# Editing an antibody against secreted frizzled-related protein 1

Target, the NTR domain of mouse secreted frizzled-related protein 1: CPPCDNELKSEAIIEHLCASEFALRMKIKEVKKENGDKKIVPKKKKPLKLGPIKKKELKRLVLFLKNGADCPCHQLDNLSHNFLIMGRKVKSQYLLTAIHKWDKKNKEFKNFMKRMKNHEC

Starting antibody Fv, numbered sequentially along each chain: VH: QVQLVQSGAEVKKPGASVKVSCKASGYNFDNYNINWMRQAPGQGLEWMGWIRPLDGEKTYADKFQGRVTFTLDTSISTAYMELSRLRSDDTAVYYCARRRFLPIAGEKSEEIWGQGTLVTVSS VL: DVVMTQSPLSLPVTLGQPASISCRSSQSLVYSSYNSALHWYLQKPGQSPQLLIYLASKRASGVPDRFSGSGSGTDFTLKISRVEAEDVGVYYCMQKLETPFTFGQGTKLEIK

Backbone model:
Amino acid sequence: CPPCDNELKSEAIIEHLCASEFALRMKIKEVKKENGDKKIVPKKKKPLKLGPIKKKELKRLVLFLKNGADCPCHQLDNLSHNFLIMGRKVKSQYLLTAIHKWDKKNKEFKNFMKRMKNHEC
Amino acid sequence: QVQLVQSGAEVKKPGASVKVSCKASGYNFDNYNINWMRQAPGQGLEWMGWIRPLDGEKTYADKFQGRVTFTLDTSISTAYMELSRLRSDDTAVYYCARRRFLPIAGEKSEEIWGQGTLVTVSS
Amino acid sequence: DVVMTQSPLSLPVTLGQPASISCRSSQSLVYSSYNSALHWYLQKPGQSPQLLIYLASKRASGVPDRFSGSGSGTDFTLKISRVEAEDVGVYYCMQKLETPFTFGQGTKLEIK
């Protein structure tokens, strides 16, 4: 399965951020199966880096976990949280590369937030 | 193609303020931080802070906190640095530079600097 | 604030000979297993600074391979294998681990 059970470790978050073209803070409205993929429909999005996403596209943004329809992605069992979602654009689709809980109280996430201001890959 | 063009040289009296502009062209203004540095004549470089056009987030070096303000006009892809209560030791060339915020691994680093703006503070 | 100390401050070099510049930080600049947040800049006479080396050892776009960087933690070195006339200027190291980001004092490289 594609990576959707990512740990809250500051080094892992930064590694995923460096490997990804875009990153957003978001709430998730719903998660669906679509053509073998897991479709993520966001609400309340705040970008950290846009990469290939144009500002006009944000309101219609949908994301896919490629071949992930049957992946158990336990983080997505509870959608009441904000998430840090990262991905790449492939052809006309925005594909997930990482998902982390947006947890301001977690020590590792606080460390990530402090370090990302100065980050170099 | 990618350019940062700064406003012209200025002469100011102590106690005045100065506002230096930095106009970007040739790239998506929202994807890059704007850093501000200065260099007193015959001296080294000093970082003043940065501003992120994507969301307006900014950081000032402690030395300038309370005297410096970074602002943006995204409609014309321009960043501004205003320094108030000028002293003679604020005489320097002021630079803007852009660097990608949250870069991608394997991407070679790319920094573009403005041409510099001489600000002279004299009585 | 992280203090960056360069040596030498003045570096006269004969054309074609190697040059070496040292930079030391007051605290470790390691931010990941493989990377230190240390960068090198060259300011040629009358020009804006330009990035040469980032993350201690990576060459920026367009920088000739005669420039190399090494070191980690607190001690860093910039080397020029064969100095050319166009290498004249002031070299700065800069840390970007913690704000305020800080530069070394500069090393003026001259042809003697």

All structures and binding outcomes here are computed predictions, not measurements.

## Candidate 1

Problem: The edits are heavy-chain Trp50 to Tyr, Arg99 to Lys and Pro103 to Tyr, and light-chain His39 to Asn. The old residues touch target Lys117, Glu120, Cys121 and Glu120, respectively. Is the predicted effect affinity-enhancing, affinity-reducing or affinity-neutral?

Solution: Affinity-reducing in the model, so the starting design stays. The pose is too uncertain to explain why.

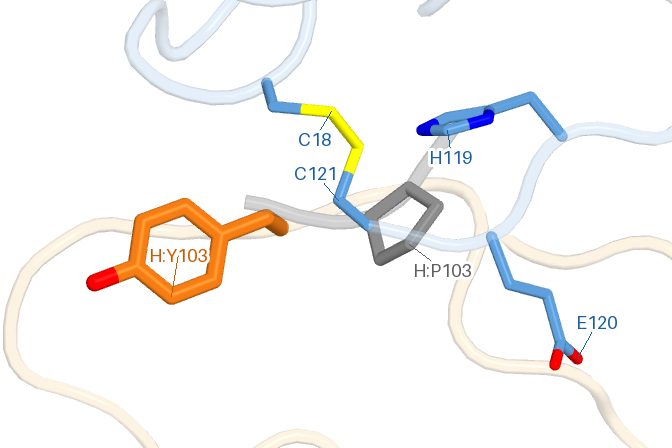
Heavy-chain Pro103 to Tyr near target Glu120 and Cys121, with the old side chain gray, the new orange and the target blue. Here and below, any dashes link polar atoms that lie close in one sampled model; only those that persist from model to model count as bonds in the text.

## Candidate 2

Problem: Heavy-chain Arg99 to His and light-chain Lys96 to Asp replace salt-bridge partners of target Glu120, while light-chain His39 to Asn replaces a ring resting against it. Does the modelled complex tighten or loosen?

Solution: The modelled complex loosens greatly, and the edits are dropped. No reliable pose emerges, but trading positive charges for an acid near glutamate plausibly causes repulsion.

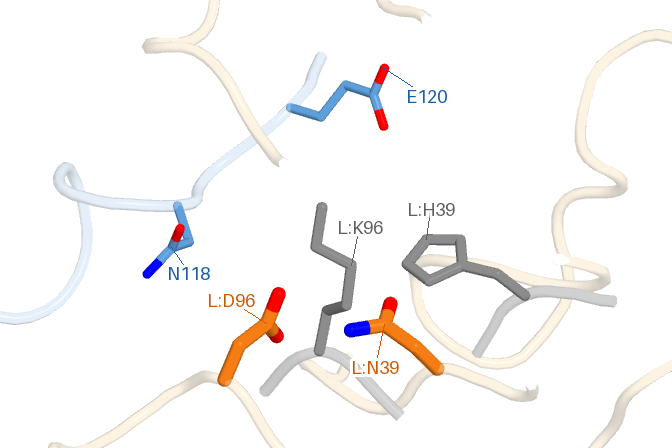
Light-chain Lys96 to Asp and His39 to Asn, with target Asn118 and Glu120.

## Candidate 3

Problem: Heavy-chain Ala105 to Tyr accompanies light-chain Tyr31 to Arg, Lys58 to Trp and Phe101 to Gln. In order, the old residues meet target Cys18; Arg115, His119 and Glu120; Cys121, faintly; and Asn118. Is predicted binding raised, lowered or preserved?

Solution: Predicted binding is sharply lowered, so nothing carries forward. Without a dependable pose, the cause remains open.

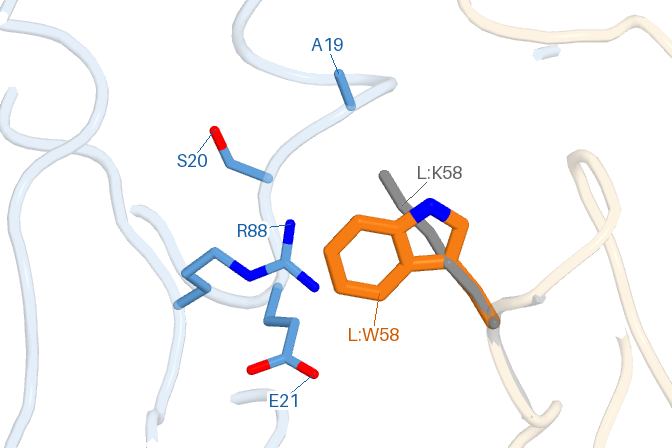
Light-chain Lys58 to Trp near target Ser20, Glu21 and Arg88, with the old binder overlaid on the new pose.

## Candidate 4

Problem: Heavy-chain Trp50 to Leu and Leu54 to Met alter packing against target Lys117 and the Pro47, Leu48 and Leu50 patch, respectively. Heavy-chain Pro103 to Tyr and light-chain Lys58 to Trp change neighbours of target Cys121. How would you categorise the predicted effect on affinity?

Solution: Strongly affinity-reducing, as computed, and the edits are discarded. Disturbed hydrophobic packing may contribute, but the antibody cannot be placed confidently.

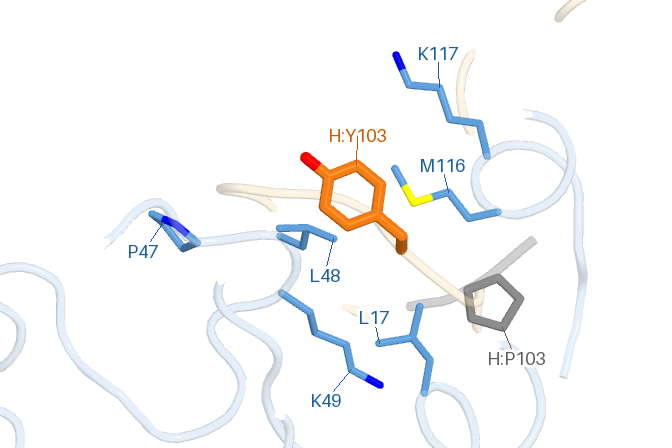
Heavy-chain Pro103 to Tyr near target Leu48 and Met116, with the old binder overlaid on the new pose.

## Candidate 5

Problem: Take heavy-chain Pro103 to Tyr and Ala105 to Arg, with light-chain Lys96 to Arg. The old residues contact target Cys121, Cys18 and Glu120, respectively. In the model, does the complex tighten or loosen?

Solution: Neither; the modelled complex is about as tight, and the starting design stays. Heavy-chain Tyr103 adds packing against target Glu120, while heavy-chain Trp50 leaves target Lys117. Both arginines keep their predecessors' contacts, which may explain their tolerance.

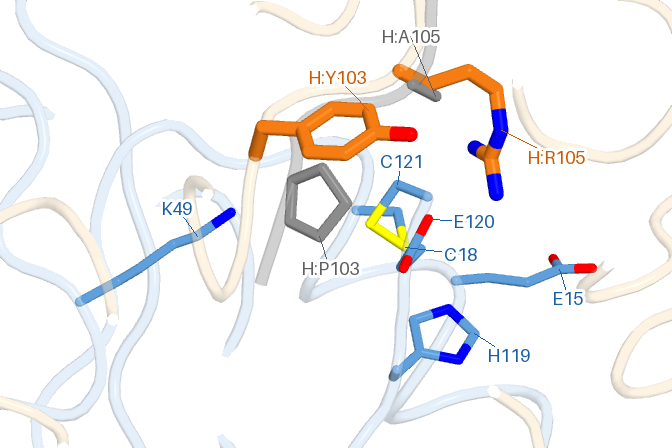
Heavy-chain Pro103 to Tyr and Ala105 to Arg, with target Cys18, Glu120 and Cys121.

## Candidate 6

Problem: Heavy-chain Pro103 to Arg and Glu110 to Thr join light-chain Tyr31 to Gln. The proline touches target Cys121, the glutamate has no steady partner, and the tyrosine meets target Arg115, His119 and Glu120. Does this raise, lower or preserve predicted binding?

Solution: It raises predicted binding greatly, giving the best design so far. Heavy-chain Arg103 forms a salt bridge with target Glu120 as light-chain Lys96 loses its own. Light-chain Gln31 keeps the hydrogen bonds and adds packing against that glutamate. A more positive heavy-chain loop may suit this acidic site, though no edit is isolated.

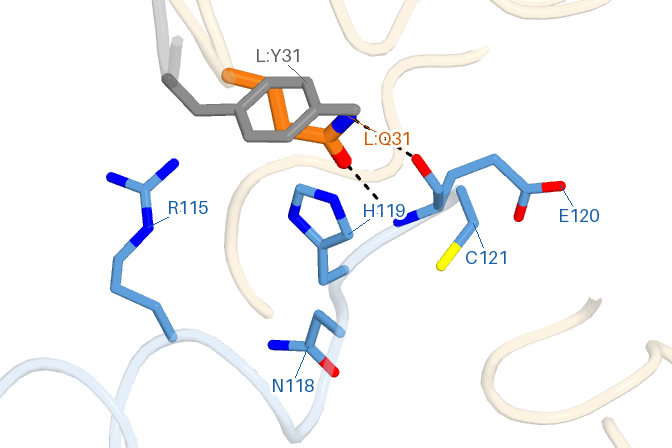
Light-chain Tyr31 to Gln, with target Arg115, His119 and Glu120.

## Candidate 7

Problem: Heavy-chain Ile104 to Pro replaces a residue lying against target Glu21. Heavy-chain Asn33 to Lys and light-chain Tyr34 to Gly replace residues without steady contacts. Is the prediction affinity-enhancing, affinity-reducing or affinity-neutral?

Solution: The prediction is affinity-enhancing, and all three edits carry forward. Heavy-chain Lys33 hydrogen-bonds to the backbone of target Lys117, and the proline retains the packing. Lysine's reach or a stiffer loop could be responsible.

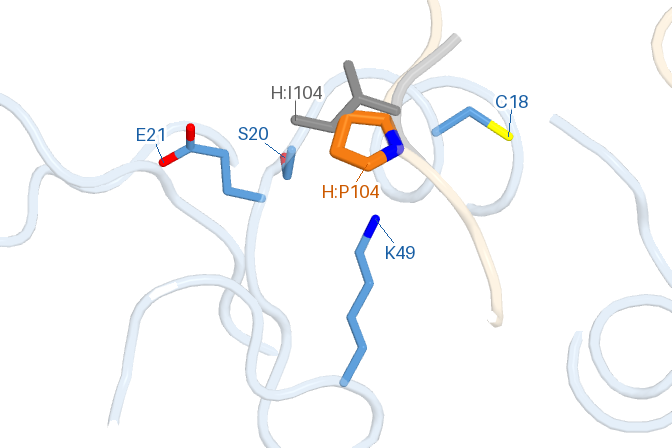
Heavy-chain Ile104 to Pro, with target Ser20 and Glu21.

## Candidate 8

Problem: Heavy-chain Asp30 to Phe replaces a salt-bridge partner of target Lys55. Light-chain Gln31 to Lys and Leu55 to Tyr change residues touching target Glu120, the glutamine also meeting His119. Does the modelled complex tighten or loosen?

Solution: It loosens markedly in the model, and the edits are dropped. The tyrosine gains hydrogen bonds to the target backbone, but phenylalanine cannot form the salt bridge and the new lysine loses target His119. These losses may outweigh the gain.

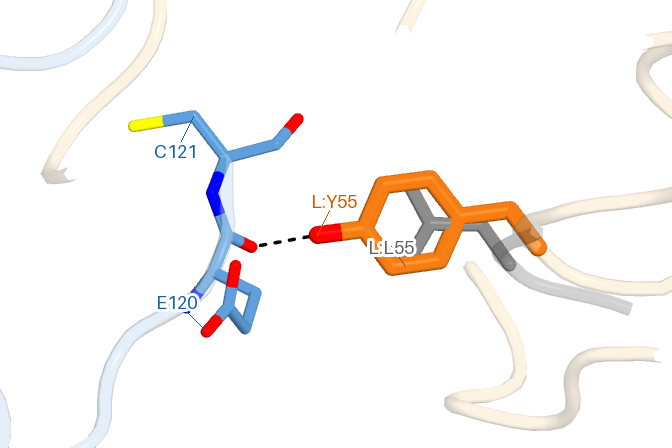
Light-chain Leu55 to Tyr, with target Glu120 and Cys121.

## Candidate 9

Problem: Consider heavy-chain Asp30 to Glu and Ser109 to Ile, with light-chain Asn35 to Lys. The aspartate pairs with target Lys55, the serine grazes target Glu120, and the asparagine lacks a steady contact. Is predicted binding raised, lowered or preserved?

Solution: Predicted binding is roughly preserved, so the edits are not adopted. Glutamate keeps the salt bridge, suggesting either acid serves. The isoleucine packs against target Glu120 and the lysine hydrogen-bonds to target Cys121's backbone, without evident benefit.

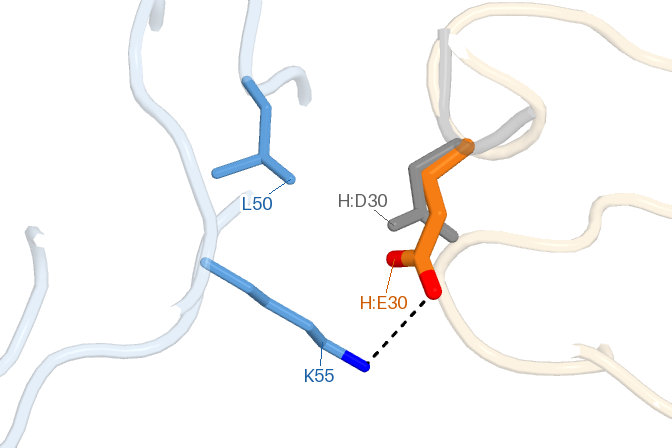
Heavy-chain Asp30 to Glu, with target Leu50 and Lys55.

## Candidate 10

Problem: Heavy-chain Asp30 to Trp, Leu102 to Val and Arg103 to Tyr accompany light-chain His39 to Lys. In order, the old residues contact target Lys55; Leu17, Lys49 and Cys121; Glu120 and Cys121; and Glu120. How would you categorise the predicted affinity change?

Solution: Strongly affinity-reducing in the model, so none is kept. Light-chain Lys39 pairs with target Glu120, but both edited heavy-chain salt bridges vanish and valine retains only target Leu17. Lost charge pairing and shorter reach are plausible causes.

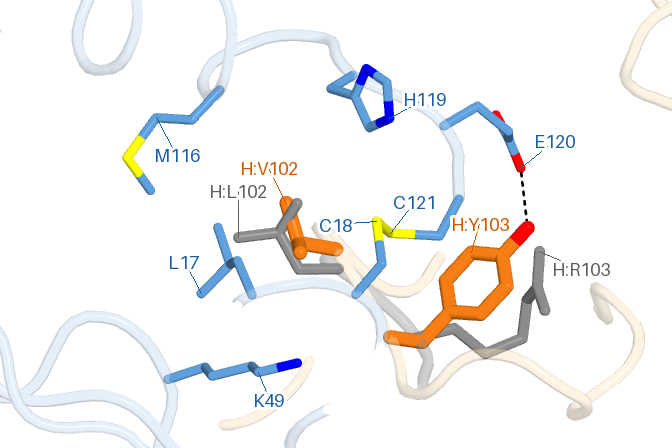
Heavy-chain Leu102 to Val and Arg103 to Tyr, with target Leu17, Lys49 and Glu120.

## Candidate 11

Problem: Heavy-chain Arg103 to Trp and light-chain His39 to Phe replace partners of target Glu120. Light-chain Ser33 to Gln lengthens a residue brushing target His119. Does the computed complex tighten or loosen?

Solution: Neither; computed binding is about level, and the best design so far stands. Tryptophan loses the salt bridge and phenylalanine keeps the packing, while glutamine reaches target Glu11, Ile14, Glu15 and His119. Gains and losses may cancel.

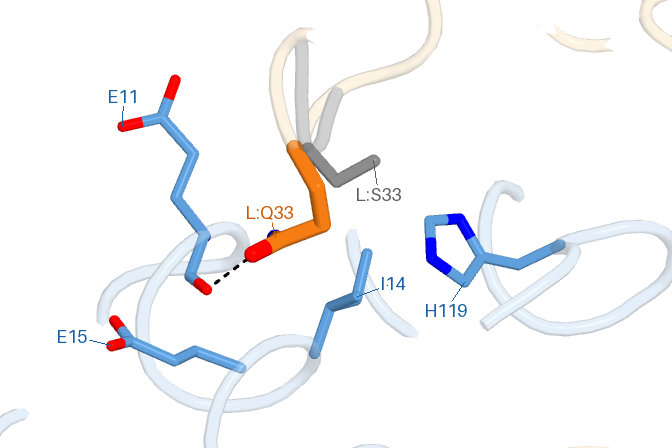
Light-chain Ser33 to Gln, with target Glu11, Ile14, Glu15 and His119.

## Candidate 12

Problem: Heavy-chain Asp30 to Glu, Lys33 to Ile and Ser109 to Val change residues meeting target Lys55, Lys117 and, faintly, Glu120. Light-chain Asn35 to Lys changes one with no steady partner. Does predicted binding rise, fall or hold?

Solution: Predicted binding roughly holds, and the edits are left behind. The salt bridge to target Lys55 survives, while the other new residues make little contact. Heavy-chain Lys33's hydrogen bond therefore seems dispensable here.

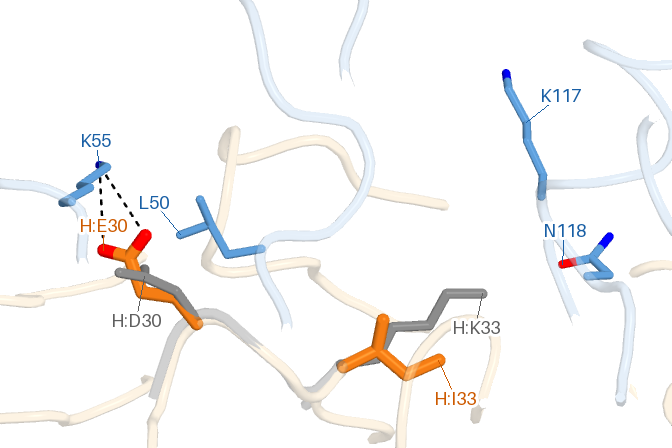
Heavy-chain Asp30 to Glu and Lys33 to Ile, with target Lys55 and Lys117.

## Candidate 13

Problem: Heavy-chain Asp30 to Glu, Arg99 to Lys and Arg103 to Pro all replace salt-bridge partners, the first of target Lys55 and the others of target Glu120. Is the prediction affinity-enhancing, affinity-reducing or affinity-neutral?

Solution: The prediction is about affinity-neutral, so the best design so far remains. Glutamate and lysine keep their bridges, while proline only skims the target. Heavy-chain Arg103 thus appears unnecessary in this setting, despite arriving with candidate 6's large gain.

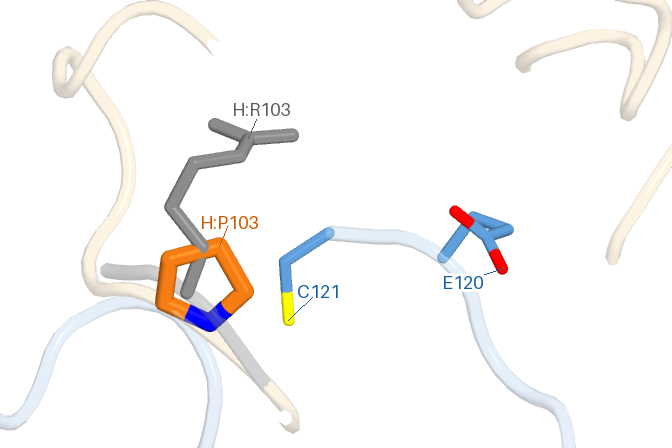
Heavy-chain Arg103 to Pro, with target Glu120 and Cys121.

## Candidate 14

Problem: Heavy-chain Arg52 to Tyr, Glu57 to Asp and Ser109 to Ile join light-chain Asn35 to Lys. The glutamate pairs with target Lys117, the serine grazes target Glu120, and the others lack steady contacts. Does the modelled complex tighten or loosen?

Solution: The modelled complex tightens slightly, making this the best design so far. Tyrosine hydrogen-bonds to target Leu48's backbone, aspartate keeps the salt bridge, and isoleucine packs against target Glu120. The last two edits also appeared in neutral candidate 9, tentatively pointing to heavy-chain Tyr52 or Asp57.

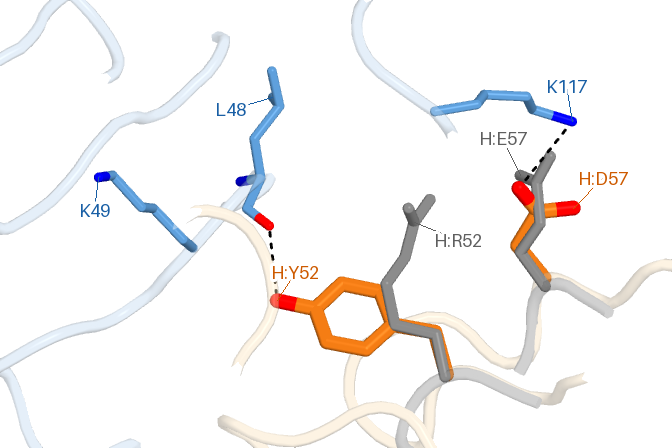
Heavy-chain Glu57 to Asp and Arg52 to Tyr, with target Leu48 and Lys117.

## Candidate 15

Problem: Heavy-chain Asn31 to Ser and Leu102 to Ser accompany light-chain Gln31 to Glu and Lys96 to Arg. In order, the old residues touch target Gly51; Leu17 and Lys49; His119 and Glu120; and, marginally, Asn118. Is predicted binding raised, lowered or preserved?

Solution: Predicted binding is greatly lowered, and the edits are dropped. The pose shifts: light-chain Arg96 pairs with target Glu120, but light-chain Glu31 loses its hydrogen bond and heavy-chain Asp30 its salt bridge. Heavy-chain Ser102 bonds to target Cys18's backbone but lacks leucine's packing, which may have anchored the loop.

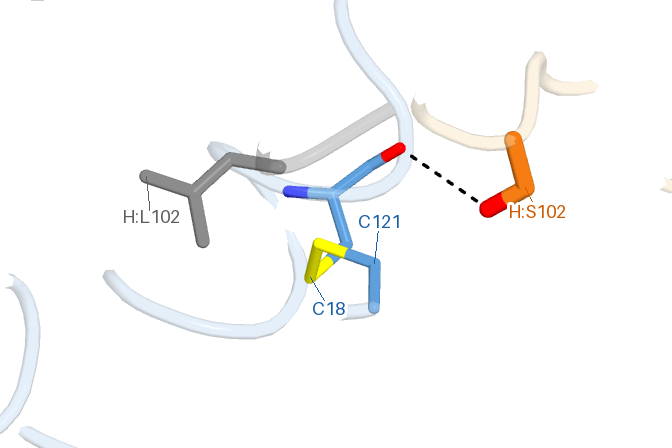
Heavy-chain Leu102 to Ser near target Cys18 and Cys121, with the old binder overlaid on the new pose.

## What the predictions favor

Candidate 14, which includes the edits of candidates 6 and 7, is best overall and predicted to bind far better than the start: VH: QVQLVQSGAEVKKPGASVKVSCKASGYNFDNYKINWMRQAPGQGLEWMGWIYPLDGDKTYADKFQGRVTFTLDTSISTAYMELSRLRSDDTAVYYCARRRFLRPAGEKITEIWGQGTLVTVSS VL: DVVMTQSPLSLPVTLGQPASISCRSSQSLVQSSGKSALHWYLQKPGQSPQLLIYLASKRASGVPDRFSGSGSGTDFTLKISRVEAEDVGVYYCMQKLETPFTFGQGTKLEIK

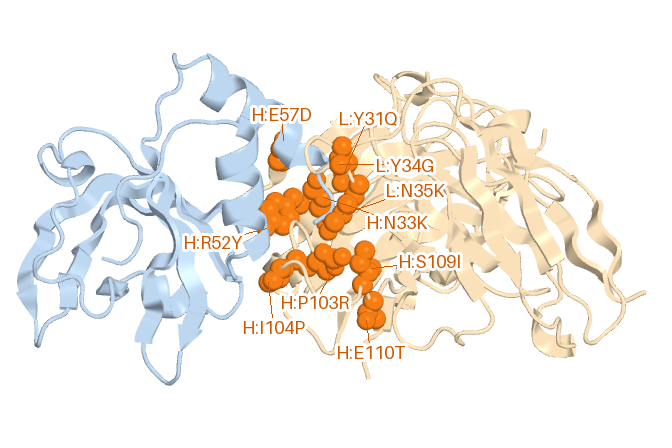
The final complex, with the target pale blue, the binder pale orange and side chains differing from the start as orange spheres.

Because edits came in groups, each preference is an inference. The predictions favor complementary charges: acids at heavy-chain 30 and 57 for target Lys55 and Lys117, and a base at heavy-chain 99 for target Glu120. They also favor leucine at heavy-chain 102 against target Leu17 and Lys49, tryptophan at heavy-chain 50 near target Asn118, and an uncharged hydrogen-bonding residue such as glutamine at light-chain 31. Heavy-chain 103 is more permissive.

Edits to avoid, seen only in candidates with much weaker predicted binding, include aromatics at heavy-chain 30, shorter side chains at heavy-chain 102, either charge at light-chain 31, and an acid at light-chain 96 facing target Glu120.